# Side-chain substitutions in a minibinder against L-fuculose phosphate aldolase

The target is a bacterial L-fuculose phosphate aldolase.

Target sequence: MPVDLAPREDLIALGRLAGRRGFLWGTGGNLSVRRSEAHFLITERGTTLDQLDAQNLVLCPLRGGPGEPPEASSEIQLHRHIYQRRPDVRCIIHLSPLYTTMVSCTDLELPTDLVPETALYLGQIARVPYIQPGTDELGRAVAEALGDDRYVVIMTNHGAVTVGDSSLTAFRRMETLEFLCRMVVMARAAGLTLRGMGPEAVEALRRSVYGAGN

The binding site consists of strands and adjoining loops, with a helix at one edge, and offers a small nonpolar patch bordered by charged residues. The binder is a helical minibinder of 93 residues.

Starting binder sequence: GLADIEGMLPWQLLDRAVDRMDEHLERQREILADGSDEDFAALDRAIAASAAERRAILARLERESPSNYRQLKRLYAFFDEERRAARRRRRRR

In silico complex, binder last:
Amino acid sequence: MPVDLAPREDLIALGRLAGRRGFLWGTGGNLSVRRSEAHFLITERGTTLDQLDAQNLVLCPLRGGPGEPPEASSEIQLHRHIYQRRPDVRCIIHLSPLYTTMVSCTDLELPTDLVPETALYLGQIARVPYIQPGTDELGRAVAEALGDDRYVVIMTNHGAVTVGDSSLTAFRRMETLEFLCRMVVMARAAGLTLRGMGPEAVEALRRSVYGAGN
Amino acid sequence: GLADIEGMLPWQLLDRAVDRMDEHLERQREILADGSDEDFAALDRAIAASAAERRAILARLERESPSNYRQLKRLYAFFDEERRAARRRRRRR
């Protein structure tokens, strides 16, 4: 299957997949893809993400200016700040899946070395404190927390953001994050203690999959 | 050309305009790195040659889709500012 869909088709498919995975509730969430060094495409505010069509998407300049397009997601500043800092990012997903959102409301720790996929896909998970949604402050905090080399941010009392060099990679990270959060919540509920692979096993795994330097 | 846009839906017209802008902005970035004065003049001419298409798309969107029209006006304002900024950087080279 080709990994390089046209940007509008890419977002429509991504929203449908998020719906099929049960990651959508209410009217929350927003998705975007980078079109170029000059523009990105973002979901329109107030849309149901698994019912997107080509008309529910807004083209935005990456640099921006005074005022945001009023049609665009109320959280557009979060996407713009990330794209401006991270030229490697081609897709940004903000969703609030149940277990991820539950974790965002707790101080639970998220060991990423529980299975190979959580170790490979998530990297170091960043967290930001509660900041009012739709503000420039939230966007700056998320972009800063991602820094140069992270891919996942949990936003306290809100949900999460994942990024990728493709929609597929960004979604795989969201899916894996929700899997991890579910594991942690369910283990706590069942009185189980989760044991990770440990740093040596993780390093060996990364070498075998990515080669030196990942 | 103008015939190419005749059957397009409003969002397709918007995408067509942004694709054109992206082509020009990418060429501009290349030229700012190591281009000559003639390279800049050629880019100016290419943008001017697309002016009829820009006008036609704006006119159609103004009639057919006020929301896409407002988006495109903002995008062209951004495009025009990127062009002015590039001219300022060129003068400092």

In the starting design, binder helices 2 and 4 cover target L59 and P61, while acidic binder residues pair with target R8, R35 and R63. Each variant is made from the running best and compared with it. All structures and outcomes here come from computation rather than measurement.

## 1. Q71→N

Binder Q71, on helix 4, rests against target V58 and hydrogen-bonds to the backbone of target L59. Q71→N leaves the prediction essentially level, and the starting design remains the running best. The shorter amide loses the hydrogen bond and only grazes target V58, L59 and P69. A new salt bridge between binder R70 and target E71 may offset that loss.

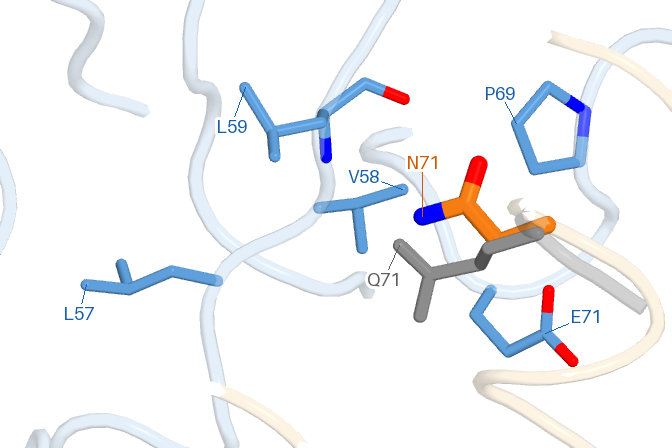
Q71→N, with the old side chain in gray, the new one in orange, and target L57, V58, L59, P69 and E71 in blue. Here and below, any dashes link polar atoms that lie close in one sampled model; the text counts only contacts that most of the models share.

## 2. L14→R, V18→A and E82→Q

Binder L14 lies on target L59, binder V18 meets target H39 and L59, and binder E82 forms a salt bridge with target R63. With L14→R, V18→A and E82→Q together, the modelled interface deteriorates sharply.

The arginine still contacts target L59 and bonds to the backbone of target L57, but brings its positive charge near target R8. The alanine scarcely reaches its neighbours, and the glutamine has no lasting partner. Repulsion, thinner packing and the missing salt bridge could all contribute.

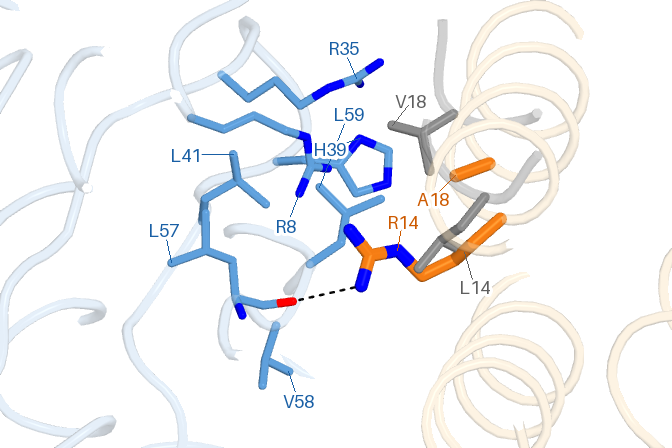
L14→R and V18→A near target R8, H39, L57 and L59.

## 3. L14→F

L14→F places an aromatic ring where the binder's leucine contacts target L59. The variant comes out far behind in the prediction. It cannot be placed reliably on the target, so its contacts are unknown. Possibly the rigid ring is too bulky for a space that suits leucine.

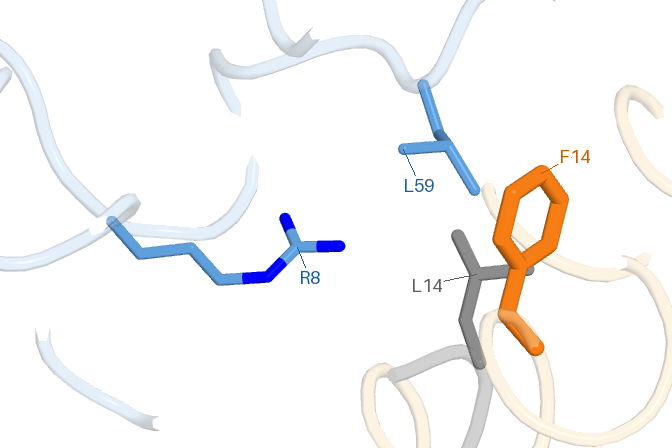
L14→F with target R8 and L59.

## 4. F78→I

Binder F78, on helix 4, covers target P61 and R63. F78→I underperforms in silico. Isoleucine only brushes P61, and on helix 2, binder D22 and R29 lose their packing against target S36 and E37, respectively. In this setting, the smaller side chain seems unable to span the surface that the ring covers.

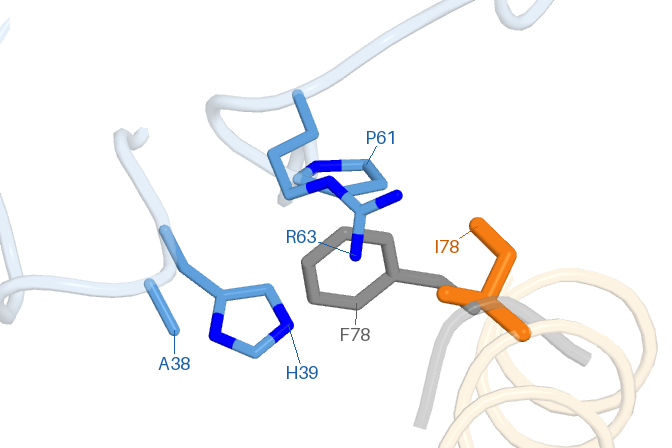
F78→I beside target A38, H39, P61 and R63.

## 5. R29→Q

R29→Q replaces the helix 2 arginine that leans on target E37. The substitution is expected to hurt. Glutamine makes no persistent target contact, which suggests that arginine's reach, and perhaps its positive charge, suits this acidic loop residue.

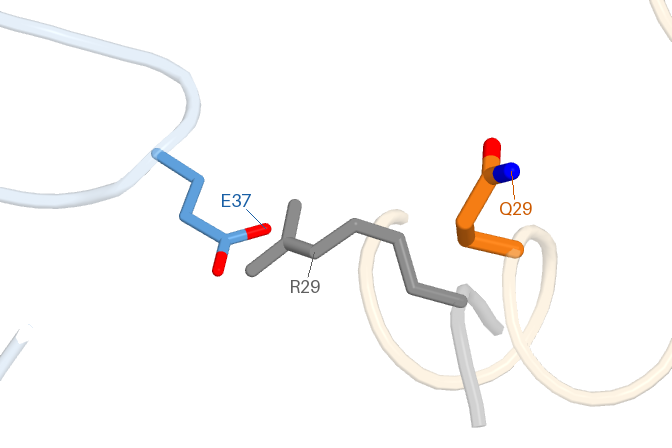
R29→Q with target E37.

## 6. L75→I

Binder L75 sits against target L59 and P61, and L75→I changes its shape without changing its size. The variant underperforms by a wide margin in silico. Isoleucine keeps the contact with L59 but loses P61. Branching nearer the backbone probably fits this patch poorly, and it is also less favorable in a helix.

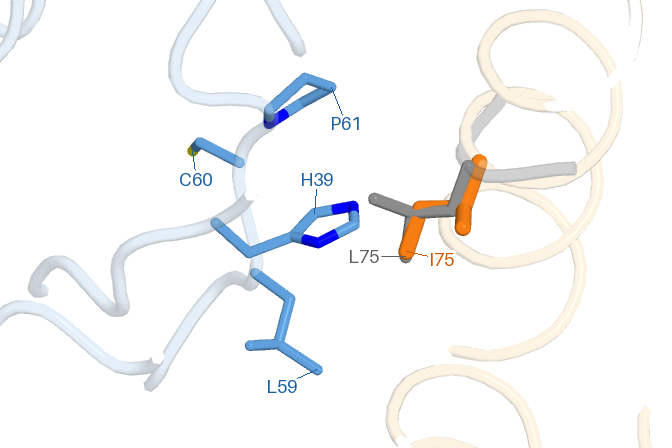
L75→I among target H39, L59, C60 and P61.

## 7. R29→A, E81→D and E82→I

Binder R29 contacts target E37, while binder E81 skims target R63 and binder E82 forms a salt bridge with it. The combination of R29→A, E81→D and E82→I comes out behind in the prediction.

Neither alanine nor aspartate holds a target contact, and isoleucine only grazes R63. Binder R70 gains a salt bridge to target E71, while binder D22 loses packing against target S36. Releasing target E37 and R63 is a plausible cause, though the substitutions' effects cannot be separated.

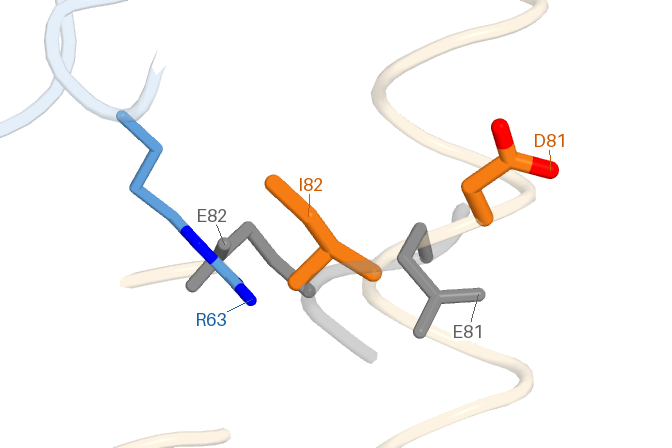
E82→I and E81→D near target R63.

## 8. V18→Q

V18→Q exchanges the binder valine lying against target H39 and L59 for a longer, polar residue. This is expected to hurt badly. No dependable binding arrangement emerges, but one possibility is that the amide is hard to bury in a spot suited to a compact nonpolar group.

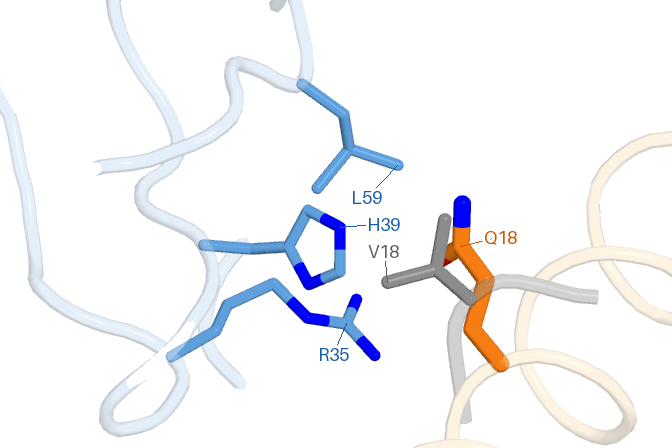
V18→Q, overlaid on the earlier design's pose, with target R35, H39 and L59.

## 9. Q71→N, R74→H and F78→I

Along binder helix 4, Q71 contacts target V58 and the L59 backbone, R74 lies on target P69 and pairs with target E71, and F78 covers target P61 and R63. The variant carrying Q71→N, R74→H and F78→I outperforms the starting design in silico and becomes the running best.

The asparagine now bonds to the target L59 backbone and touches P69. The histidine settles against target P61 and G67, and the isoleucine also meets P61, although binder L75 loses target L59. Since Q71→N alone is neutral and F78→I alone is unfavorable, the three may fit the loop cooperatively. The histidine's own share is not isolated.

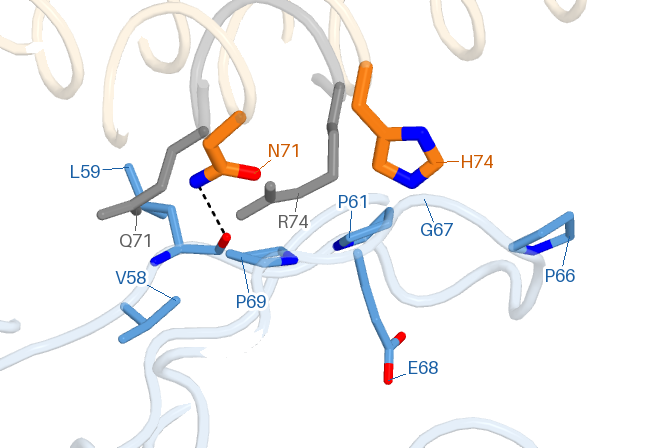
R74→H and Q71→N with target V58, L59, P61, G67 and P69.

## 10. L75→M

In the running best, binder L75 rests on target P61. With L75→M, the modelled interface deteriorates. Methionine keeps P61 and reaches target H39, while binder M21 loses its own contact with H39. The longer, more flexible chain may simply displace a neighbour while fitting less snugly than leucine.

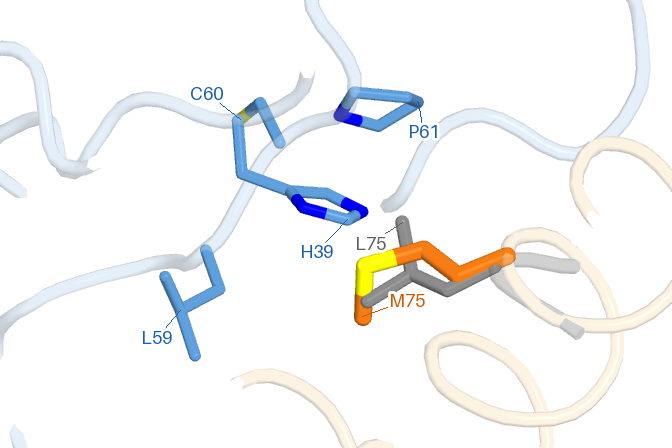
L75→M beside target H39, L59, C60 and P61.

## 11. P66→A

P66→A alters a proline in binder helix 4 that has no stable target contact. The variant comes out ahead in the prediction, and the substitution is carried forward.

Alanine does not engage the target either, but its neighbours shift. Binder S67 meets target E71, binder H74 meets target E68, and binder N71 trades packing against target P69 for L59. Binder M21 loses target H39. The benefit is probably indirect, with the helix seating differently once proline's backbone constraint is gone.

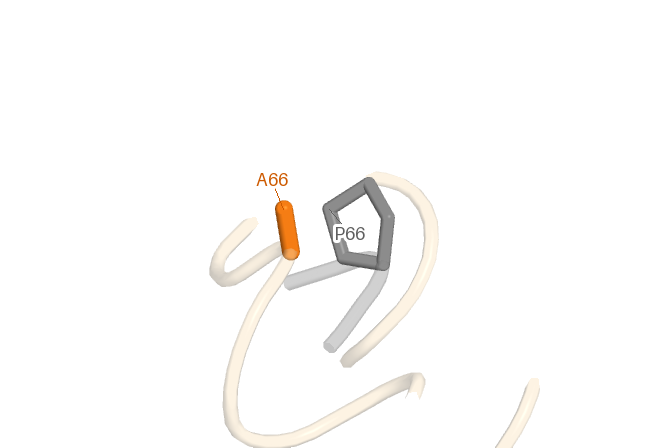
Binder P66→A, with no target residue near enough to be drawn.

## 12. E82→A

Binder E82 lies along target R63 and forms a salt bridge with it. E82→A falls far behind in the prediction. Alanine loses both interactions, and binder L75 also parts from target C60. The charge pair likely secures this end of helix 4, consistent with the losses in variants containing E82→Q or E82→I.

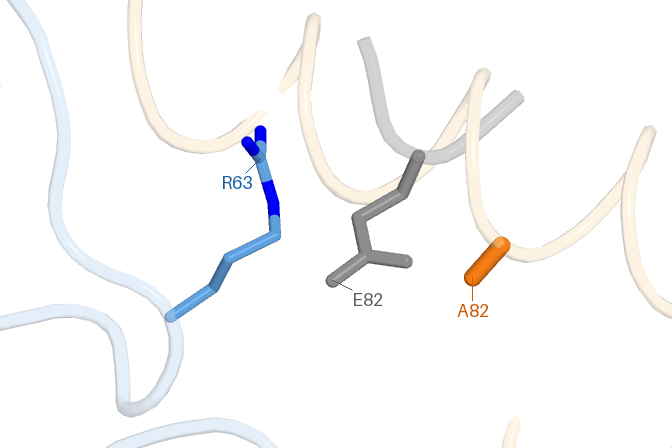
E82→A with target R63.

## 13. R16→Y

R16→Y changes a residue of binder helix 2 that has no regular partner on the target. In silico, the variant underperforms severely.

Tyrosine makes only glancing contact with target V3. Binder W11 and R70 gain contacts with target L5 and P70, respectively, but binder D22 loses its hydrogen bond to target S36, and binder R29 and N71 lose packing against target E37 and L59. A shift of the whole binder may be responsible, as the tyrosine's own contact explains little.

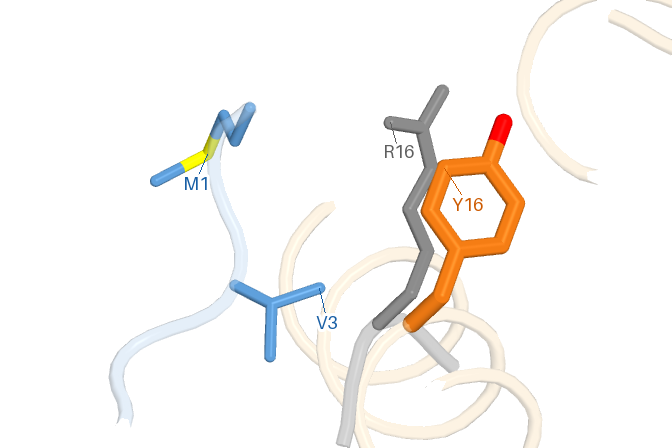
R16→Y near target M1 and V3.

## 14. N68→Q

Binder N68 only just reaches target Q55, and N68→Q lengthens it by a methylene group. The substitution is expected to help and joins the running best. Glutamine hydrogen-bonds to the Q55 backbone, probably because of its extra reach. Elsewhere, binder D15 adds packing and a backbone hydrogen bond with target R35, and binder H74 bonds to target E68.

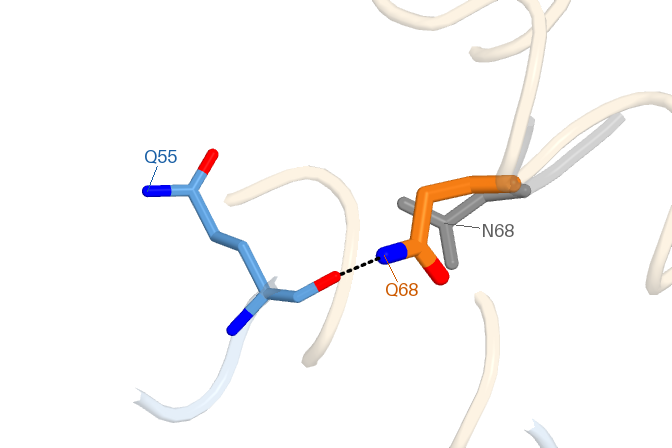
N68→Q beside target Q55.

## 15. Q68→R

Q68→R puts a charged side chain in place of the binder glutamine bonded to the target Q55 backbone. The modelled interface deteriorates greatly. Arginine retains the hydrogen bond, so the local contact does not explain the result. The cost may arise elsewhere, as binder D15 loses its packing and backbone bond with target R35, and binder S67 leaves target E71.

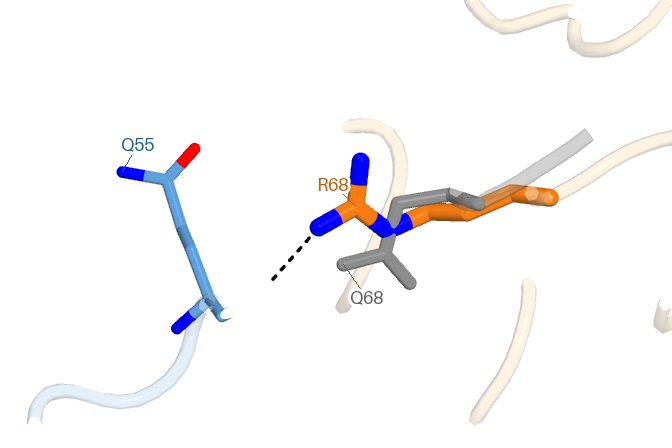
Q68→R beside target Q55.

## 16. D19→Q, Q68→L and N71→H

Binder D19 forms a salt bridge with target R35, while binder Q68 and N71 bond to the backbones of target Q55 and L59, respectively. Together, D19→Q, Q68→L and N71→H are expected to hurt substantially.

The glutamine hardly reaches R35 and the leucine has no settled contact, whereas the histidine keeps the L59 bond and packs against target P69. Target R35 also loses its salt bridge with binder D15 and gains one with binder D22. Disrupted pairing around R35 and the lost Q55 bond may outweigh the new contacts, but no single substitution can be blamed.

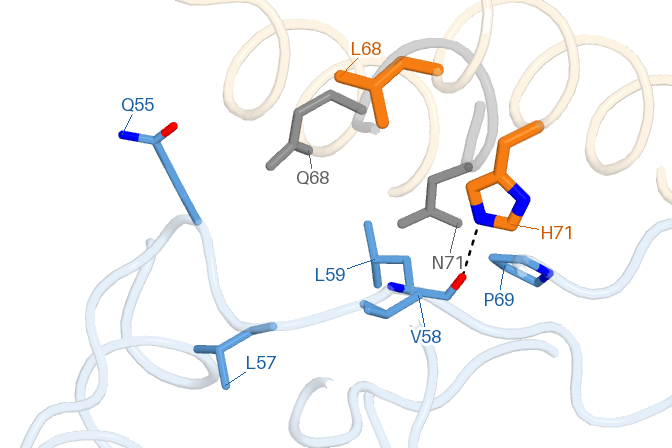
N71→H and Q68→L with target Q55, L57, V58, L59 and P69.

## 17. D19→M

D19→M substitutes a nonpolar chain for the binder aspartate paired with target R35. The variant comes out behind in the prediction. Methionine finds no lasting contact and no other contacts change, which points to the missing salt bridge as the cause.

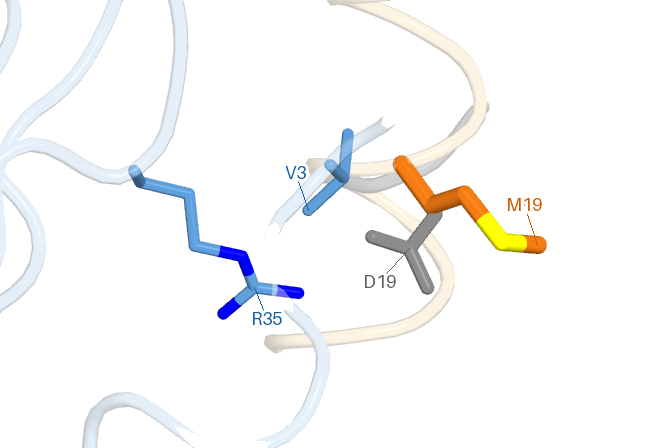
D19→M near target V3 and R35.

## 18. M21→I, D22→N and L75→M

Binder M21 lightly touches target H39, binder D22 hydrogen-bonds to target S36 and H39, and binder L75 now covers target L59, C60 and P61. The variant with M21→I, D22→N and L75→M underperforms in silico.

Isoleucine remains marginal, asparagine keeps only the S36 bond, and methionine adds H39 to the leucine's contacts. Binder V18 and R29 lose packing against target R35 and E37, respectively. The missing H39 bond may matter, though L75→M is also unfavorable alone in an earlier background.

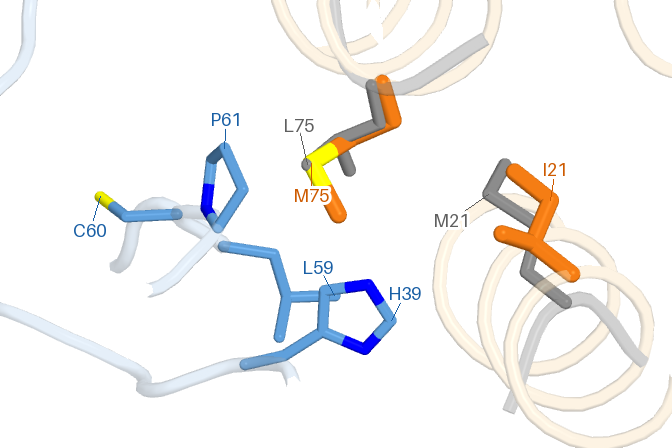
L75→M and M21→I with target H39, L59, C60 and P61.

## The final design and what the target favors

The overall best is variant 14, which carries P66→A, N68→Q, Q71→N, R74→H and F78→I. It comes out far ahead of the starting design in the prediction, and its interface is modelled with confidence.

Final binder sequence: GLADIEGMLPWQLLDRAVDRMDEHLERQREILADGSDEDFAALDRAIAASAAERRAILARLERESASQYRNLKHLYAIFDEERRAARRRRRRR

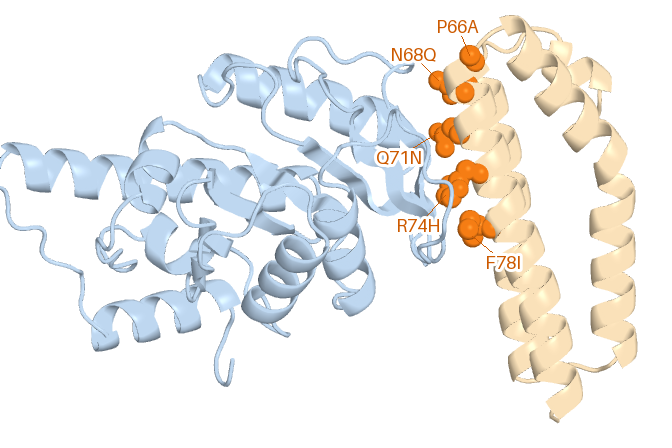
The final complex, with the target in pale blue, the binder in pale orange, and side chains that differ from the start as orange spheres.

The predictions favor a closely fitted nonpolar center, with binder L14, V18 and L75 gathered around target L59. At its rim they favor acidic residues at binder positions 19 and 82, facing target R35 and R63, and arginine at 29, reaching target E37. Binder W11 and D15 against target R8, and binder D22 bonded to target S36 and H39, also belong to the modelled interface, though none is substituted alone.

On binder helix 4, the predictions prefer alanine to proline at 66 and glutamine at 68, where it reaches the target backbone. Binder N71, H74 and I78 are favored as a set along the target's L59 strand and the following loop.

They disfavor an aromatic ring at binder position 14, a longer polar residue at 18, tyrosine at 16, arginine at 68, and removal of the charges at 19, 29 or 82. At position 75, even isoleucine and methionine are predicted to be poorer than leucine, so shape appears to matter there as well as hydrophobicity.